# Nanobody variants against a bacterial PIN domain protein

An arginine sits in a loop of the target, a bacterial PIN domain-containing protein, and takes hydrogen bonds from three residues of the starting nanobody. The site also offers two lysines, a histidine and a patch of leucine and proline. All structures and outcomes here are computed, so they predict binding rather than measure it.

Target sequence: MKFLLDTHILLWWLGNDNRLTSNERAVITNPEHLIFVSAASIWEMSIKKSLGKLSTPDNLLIVLKENNFQVLGIAAEHGLAIADLPKHHKDPFDRMLIVQAQTEGLILISQDSKFSQYDVPLLVS

Starting nanobody: EVQLVESGGGLVQPGGSLRLSCAASGRTDSIPVMAWYRQAPGKGRELVAGINRGGYTNYADSVKGRFTISRDNAKNTLYLQMNSLRPEDTAVYYCAASTNPLVDIDNLSPGSFDYWGQGTLVTVSS

Here is the predicted structure of the unmutated complex.
């Protein structure tokens, strides 16, 4: 099975944050699963780091590789698909995650209730 | 390990002011985020305000404009200036600290924090 982490799920995993549920942890640790992290999440984290709102590991890409997370690039197809996405969610990074999950056939892991308003596969907690 | 000790709680009349302090000791050389939480009787802990080392803040809507969080990184001390106090501000106020650099100041919860103080009681009553 193939999963896409939202930005907060990634942050909670890396920081061992208690908001991450036991089911979410079990899915992420299962060696049969492919876990993707979008370049959109890395971009969002980099913006927050530059603003001083978040610290990130100096070697983030190495940390992702050590966790067996695959980085998903943003394709032109993803950019085009944004235009047709309903406007339930306003955050451009979250909107890209939805589009990528739809386009690439990924199951999105998130606790954001607004994602349930979309035709996108979501991990049921 | 980090130890947190709150002080400055007490009884105050509505409209009054209090200033809470939280002294951090132990391994305090890297505390990216500190916060004040409060707990009223019969309720869960709720965020009052958070601050990171860079001075970015997050306030609960119920306290915006009345409360000011600050930290002195040199003294490892967290402050909460509480003005225009209301009876609904009555609670035990807890100091919290996270050593996790990955905590987003815009998205805080009790699970973000590794260390907690014992609390200081604030009572707002006429």
């Amino acid at each position: 099975m193939k999963f896409l982490l939202d930005t907060h799920i990634l942050l909670w995993w890396l920081g061992n944050d208690n908001r991450l549920t036991s089911n979410e942890r079990a899915v992420i640790t299962n060696p049969e699963h492919l876990i993707f992290v979008s370049a959109a999440s890395i971009w969002e984290m980099s913006i927050k780091k530059s603003l001083g709102k978040l610290s990130t590991p100096d070697n983030l890409l190495i940390v992702l590789k050590e966790n067996n997370f695959q980085v998903l690039g943003i394709a032109a197809e993803h950019g085009l698909a944004i235009a047709d996405l309903p406007k339930h969610h306003k955050d451009p990074f979250d909107r890209m995650l939805i589009v990528q999950a739809q386009t690439e056939g990924l199951i999105l892991i998130s606790q954001d209730s607004k994602f349930s308003q979309y035709d996108v596969p979501l991990l049921v907690s | 390990e980090v130890q947190l000790v709150e002080s400055g709680g007490g009884l105050v009349q509505p409209g009054g002011s209090l200033r809470l302090s939280c002294a951090a000791s132990g391994r305090t050389d890297s505390i990216p985020v500190m916060a004040w939480y409060r707990q009223a009787p019969g309720k869960g802990r709720e965020l009052v305000a958070g601050i990171n080392r860079g001075g970015y803040t997050n306030y609960a809507d119920s306290v915006k404009g009345r409360f000011t969080i600050s930290r002195d990184n040199a003294k490892n001390t967290l402050y909460l200036q509480m003005n225009s106090l209301r009876p609904e501000d009555t609670a035990v106020y807890y100091c919290a600290a996270s050593t996790n650099p990955l905590v987003d100041i815009d998205n805080l919860s009790p699970g973000s924090f590794d260390y907690w103080g014992q609390g200081t009681l604030v009572t707002v009553s006429s």

Numbering is sequential along each chain, not by an antibody scheme. The nanobody binds mainly through CDR3, with N52 and Y56 contributing from CDR2. Each trial is compared with the baseline, the best design up to that point.

## Trial 1: D104→F

D104→F is predicted to weaken binding. The CDR3 aspartate forms a salt bridge with target K48, which phenylalanine cannot do. The variant has no reliable pose, so an unpaired lysine is only a plausible explanation.

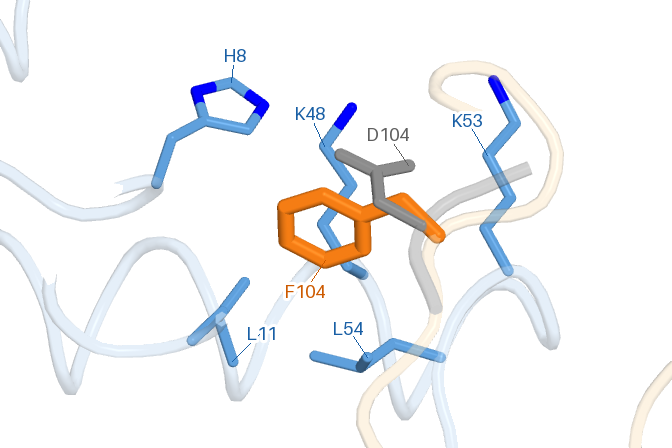
D104→F near target H8, K48 and K53, with the old side chain gray, the new one orange and target residues blue. Only one of the repeated predictions is pictured each time, with dashes for its possible hydrogen bonds; only those that persist from model to model count as bonds in the text.

## Trial 2: Y56→V + I105→V + S109→N

The calculation disfavors Y56→V + I105→V + S109→N. In the baseline, binder Y56 lies against target L51, G52 and K53, binder I105 against K53, and binder S109 hydrogen-bonds to target R19. Shorter valines may cover less of the target, but the variant is not placed confidently and no single change can be blamed.

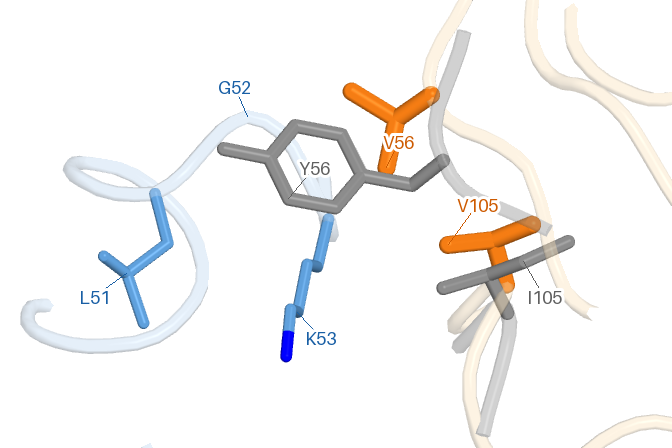
Y56→V and I105→V beside target L51, G52 and K53.

## Trial 3: D104→N

Predicted affinity decreases with D104→N. Asparagine keeps roughly the shape of aspartate but lacks the charge that pairs with target K48. Although the new pose is uncertain, this suggests that a negative charge near the lysine matters.

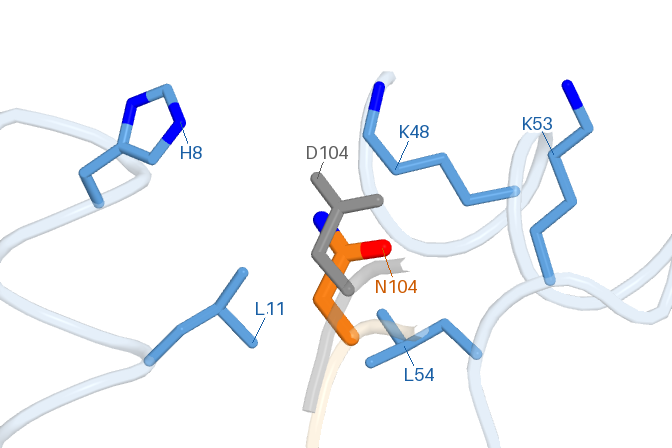
D104→N with target H8, K48 and K53.

## Trial 4: D104→Q + N107→T + L108→S

D104→Q + N107→T + L108→S is predicted to be deleterious. It removes the acid facing target K48 and replaces binder N107, which hydrogen-bonds to target H8 and R19; binder L108 only grazes R19. No dependable pose emerges, and the three effects cannot be separated.

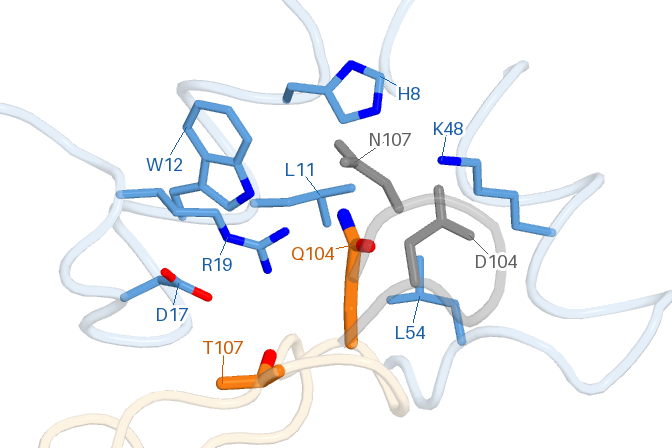
D104→Q and N107→T among target H8, W12, R19 and K48.

## Trial 5: S109→Y

The S109→Y variant is predicted to bind more weakly. The small CDR3 serine rests against target R19 and hydrogen-bonds to it. A tyrosine ring may crowd the arginine, though the modelled complex is too uncertain to show this.

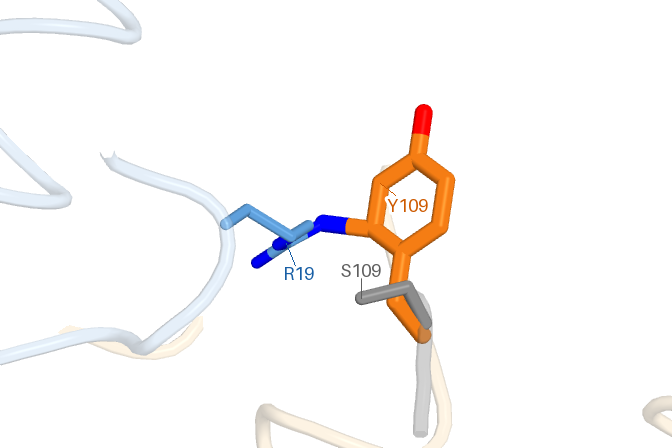
S109→Y next to target R19.

## Trial 6: N100→Y

N100→Y is predicted to be neutral, and the baseline stays. The CDR3 asparagine hydrogen-bonds to the backbone of target G15, whereas tyrosine lies along target N16 and D17 and bonds to N18. Elsewhere, hydrogen bonds to target S55 and R19 are lost, so gains and losses may cancel.

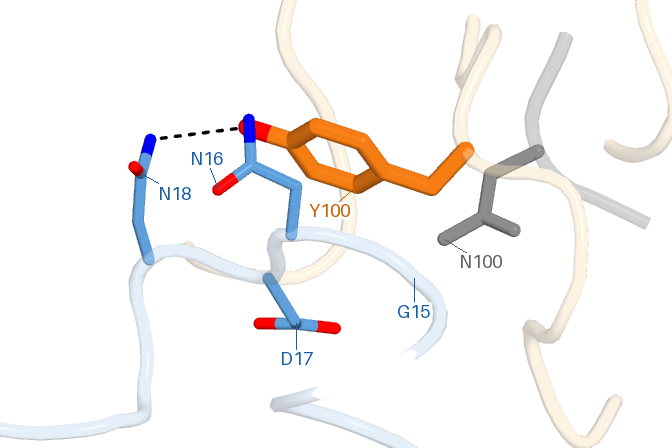
N100→Y alongside target G15, N16, D17 and N18.

## Trial 7: S112→R

S112→R leaves predicted affinity about the same and is not kept. The CDR3 serine's hydrogen bond to target R19 disappears, and arginine merely brushes target G15 and N16. New backbone bonding between binder V103 and target S55 may compensate.

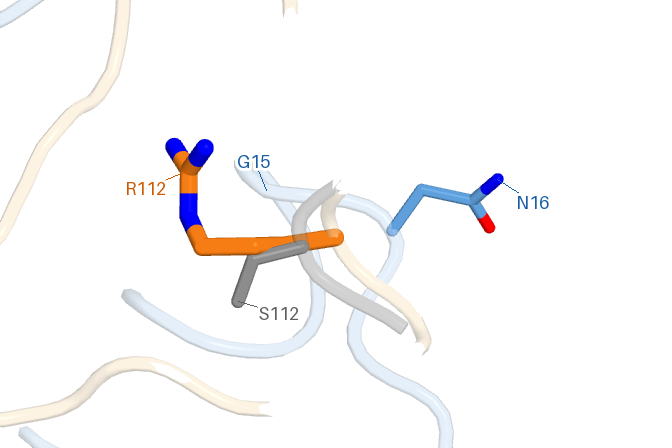
S112→R near target G15 and N16, with the old binder laid onto the new pose.

## Trial 8: D106→Y

D106→Y is disfavored by the calculation. This CDR3 aspartate lies against target K53 and forms a salt bridge with it. Losing that charge pair is a likely cost, but the tyrosine's own contacts cannot be assigned reliably.

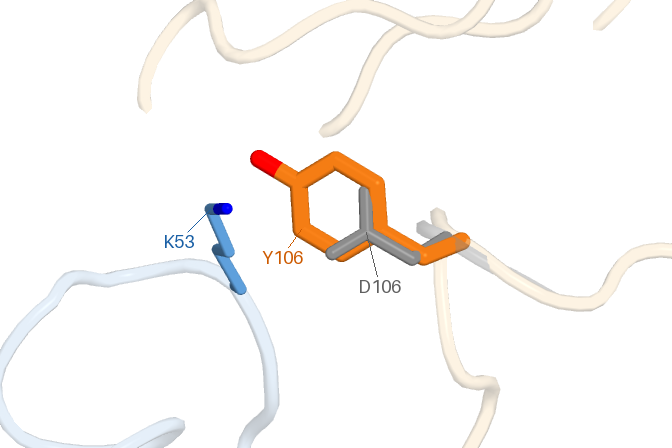
D106→Y beside target K53, with the variant laid onto the earlier design's pose.

## Trial 9: S112→T

S112→T is predicted to strengthen binding and enters the baseline. Threonine keeps the hydrogen bond to target R19 and adds a methyl group, which may restrict how the hydroxyl turns. Binder L102 gains contact with target T56 while other contacts drop away, so the contacts alone do not explain the gain.

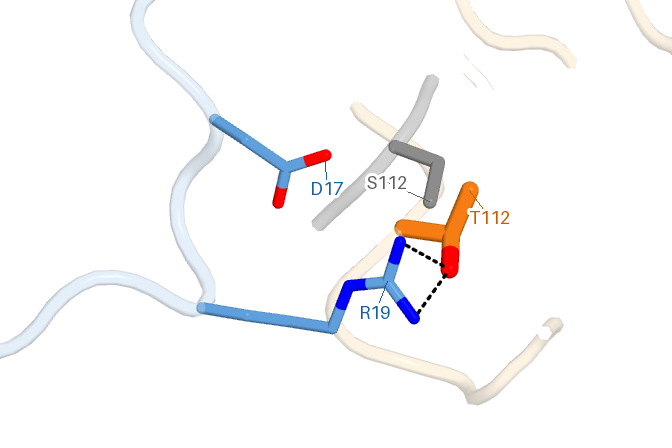
S112→T with target D17 and R19.

## Trial 10: L102→Y

Predicted affinity increases greatly with L102→Y, which is carried forward. The CDR3 leucine touches target L14, G15, T56 and P57; tyrosine keeps all of these and adds S55. Its broad ring probably covers this leucine, glycine and proline surface more fully, outweighing a lost hydrogen bond from binder Y56 to the backbone of target L51.

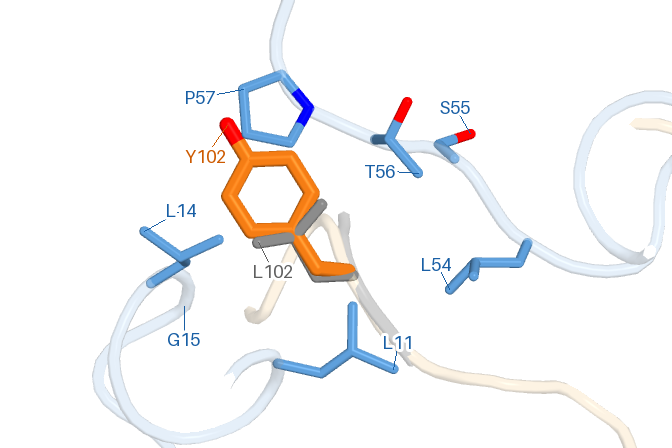
L102→Y against target L14, G15, S55, T56 and P57.

## Trial 11: Y102→M

Y102→M is predicted to be strongly deleterious. Methionine reaches target L11 and retains L14, T56 and P57, but gives up G15 and S55. With leucine also well behind tyrosine, the patch appears to prefer a rigid, flat ring to an aliphatic chain.

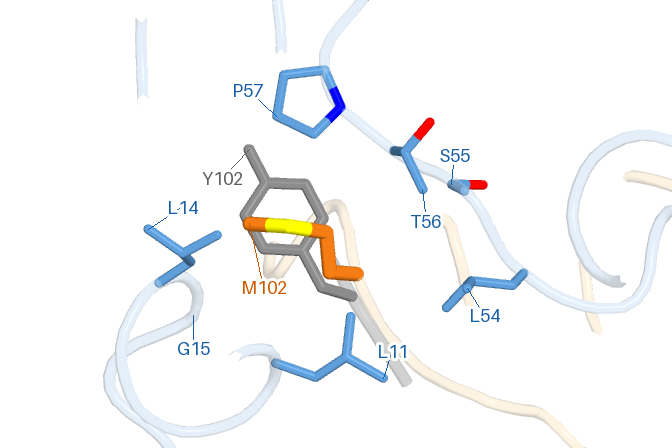
Y102→M amid target L11, L14, G15, S55 and P57.

## Trial 12: N100→D + N107→F + S109→G

Together, N100→D + N107→F + S109→G are predicted to weaken binding. Binder D100 puts a negative charge close to target D17, where asparagine makes a hydrogen bond in the baseline. Binder F107 lies against target H8 and W12 but loses the hydrogen bond to H8, while position 109 stays in marginal contact with target R19. Charge repulsion and the lost bond are both plausible costs, but neither is isolated.

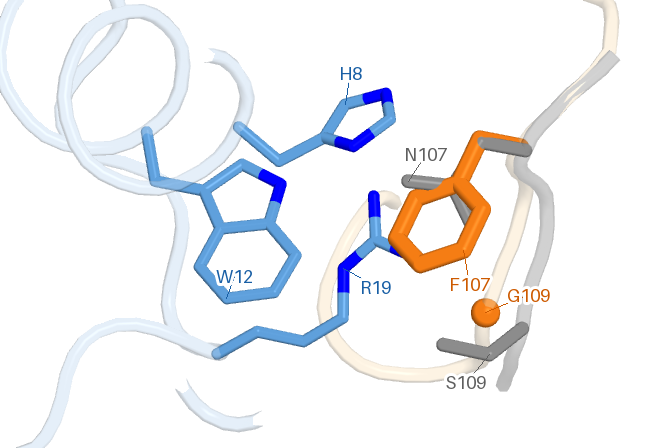
N107→F and S109→G near target H8, W12 and R19.

## Trial 13: D104→S + I105→M + N107→D

The calculation favors D104→S + I105→M + N107→D, and all three join the baseline. The salt bridge to target K48 passes from binder position 104 to D107, which still hydrogen-bonds to target H8, and binder S104 now hydrogen-bonds to K48. Binder M105 preserves the backbone hydrogen bond and packing with target K53.

The gain belongs to the set as a whole. Unlike the earlier replacements of D104, this one supplies another acid for the lysine, which may be why losing the original is tolerated.

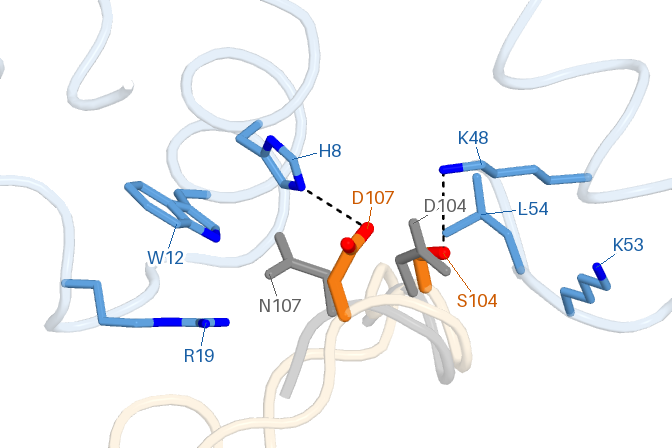
N107→D and D104→S with target H8, W12, R19 and K48.

## Trial 14: M105→I

The reversion M105→I lowers predicted affinity, indicating that methionine contributes in this background. Both residues make the same kinds of contact with target K53. With isoleucine, however, binder Y56 shifts from target K53 to L51, and binder D107 loses its salt bridge to target K48. The unbranched methionine may let its neighbors settle more favorably.

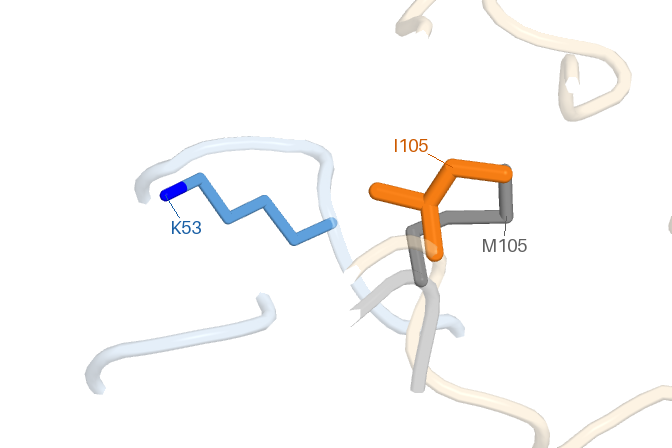
M105→I beside target K53.

## Trial 15: Y102→F

With Y102→F, the nanobody is predicted to bind more weakly. Both rings contact target L11, L14, G15, S55, T56 and P57. The tyrosine hydroxyl therefore seems to help, but it has no modelled hydrogen bond, and the local contacts do not reveal why.

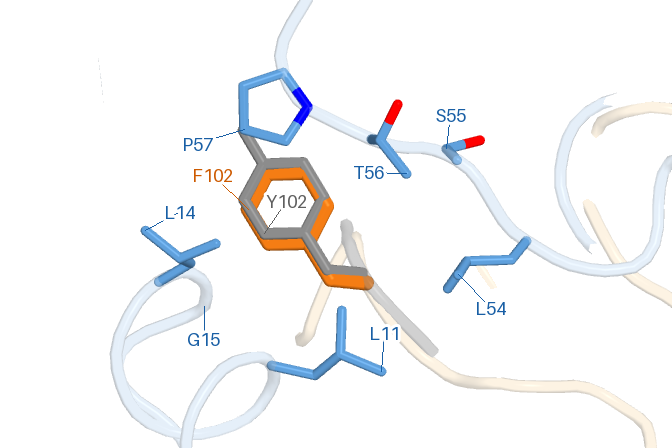
Y102→F against target L11, L14, G15, S55, T56 and P57.

## Trial 16: N52→Y

N52→Y is predicted to weaken binding sharply. The CDR2 asparagine hydrogen-bonds to the backbone of target G52, whereas tyrosine bonds to target S55 instead. A short amide probably suits this close approach to the backbone, and the bulkier residue's new bonds seem a poor substitute.

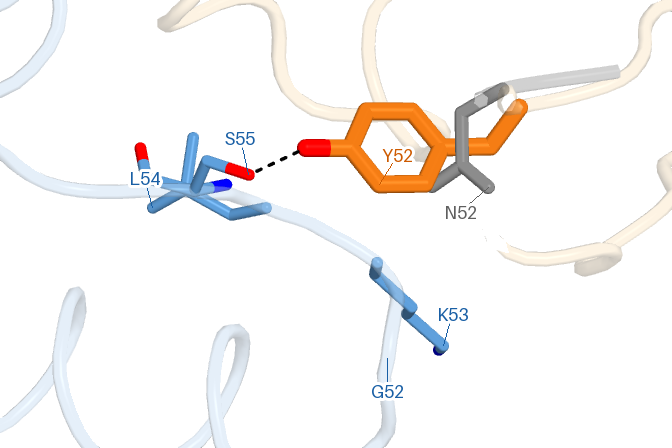
N52→Y along target G52, K53, L54 and S55.

## Trial 17: N100→Y

On the current baseline, N100→Y makes little difference to predicted binding and is not kept. Asparagine touches target G15 and hydrogen-bonds to D17; tyrosine lies against target D17 and N18 and bonds to N18. Binder D114 loses its own bond to N18, so the exchange appears roughly even.

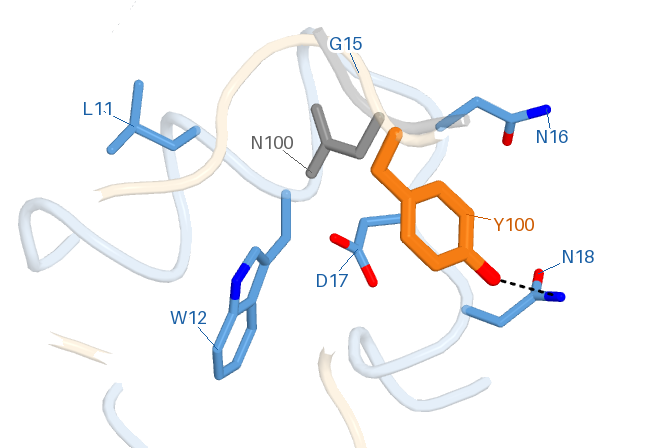
N100→Y near target G15, D17 and N18.

## The resulting design

The best design is that of trial 13, carrying L102→Y + D104→S + I105→M + N107→D + S112→T. It is predicted to bind far more tightly than the start, and its interface is modelled with confidence.

Final nanobody: EVQLVESGGGLVQPGGSLRLSCAASGRTDSIPVMAWYRQAPGKGRELVAGINRGGYTNYADSVKGRFTISRDNAKNTLYLQMNSLRPEDTAVYYCAASTNPYVSMDDLSPGTFDYWGQGTLVTVSS

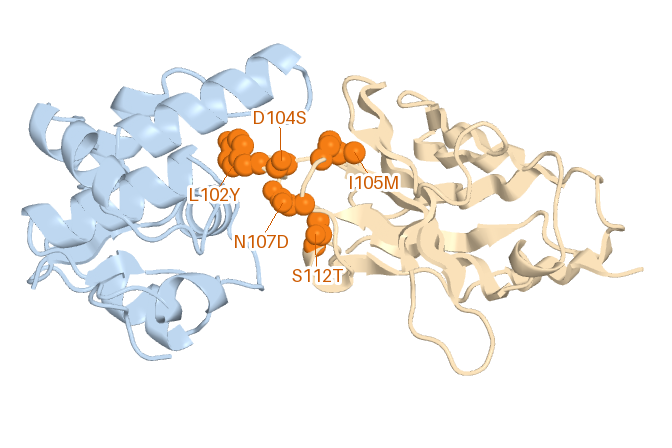
The whole final complex, with the target pale blue, the binder pale orange and side chains that differ from the start as orange spheres.

## What this target wants from a binder

The predictions favor an aromatic ring at binder position 102, covering the target patch around L14, G15 and P57. Tyrosine does best, phenylalanine less well, and leucine and methionine far worse.

They also favor an acid for each lysine: binder D106 for target K53, and binder D107, supported by S104, for target K48. The partner of K48 can move along the loop, but every variant that removes it without replacement is disfavored. Against K53, methionine is preferred to isoleucine at binder position 105.

Compact polar residues are favored elsewhere: binder N52 at the backbone of target G52, and binder T112 at target R19. Binder position 100 accepts asparagine or tyrosine. The calculations argue against tyrosine at binder positions 52, 106 and 109 and, less certainly, against an acid beside target D17.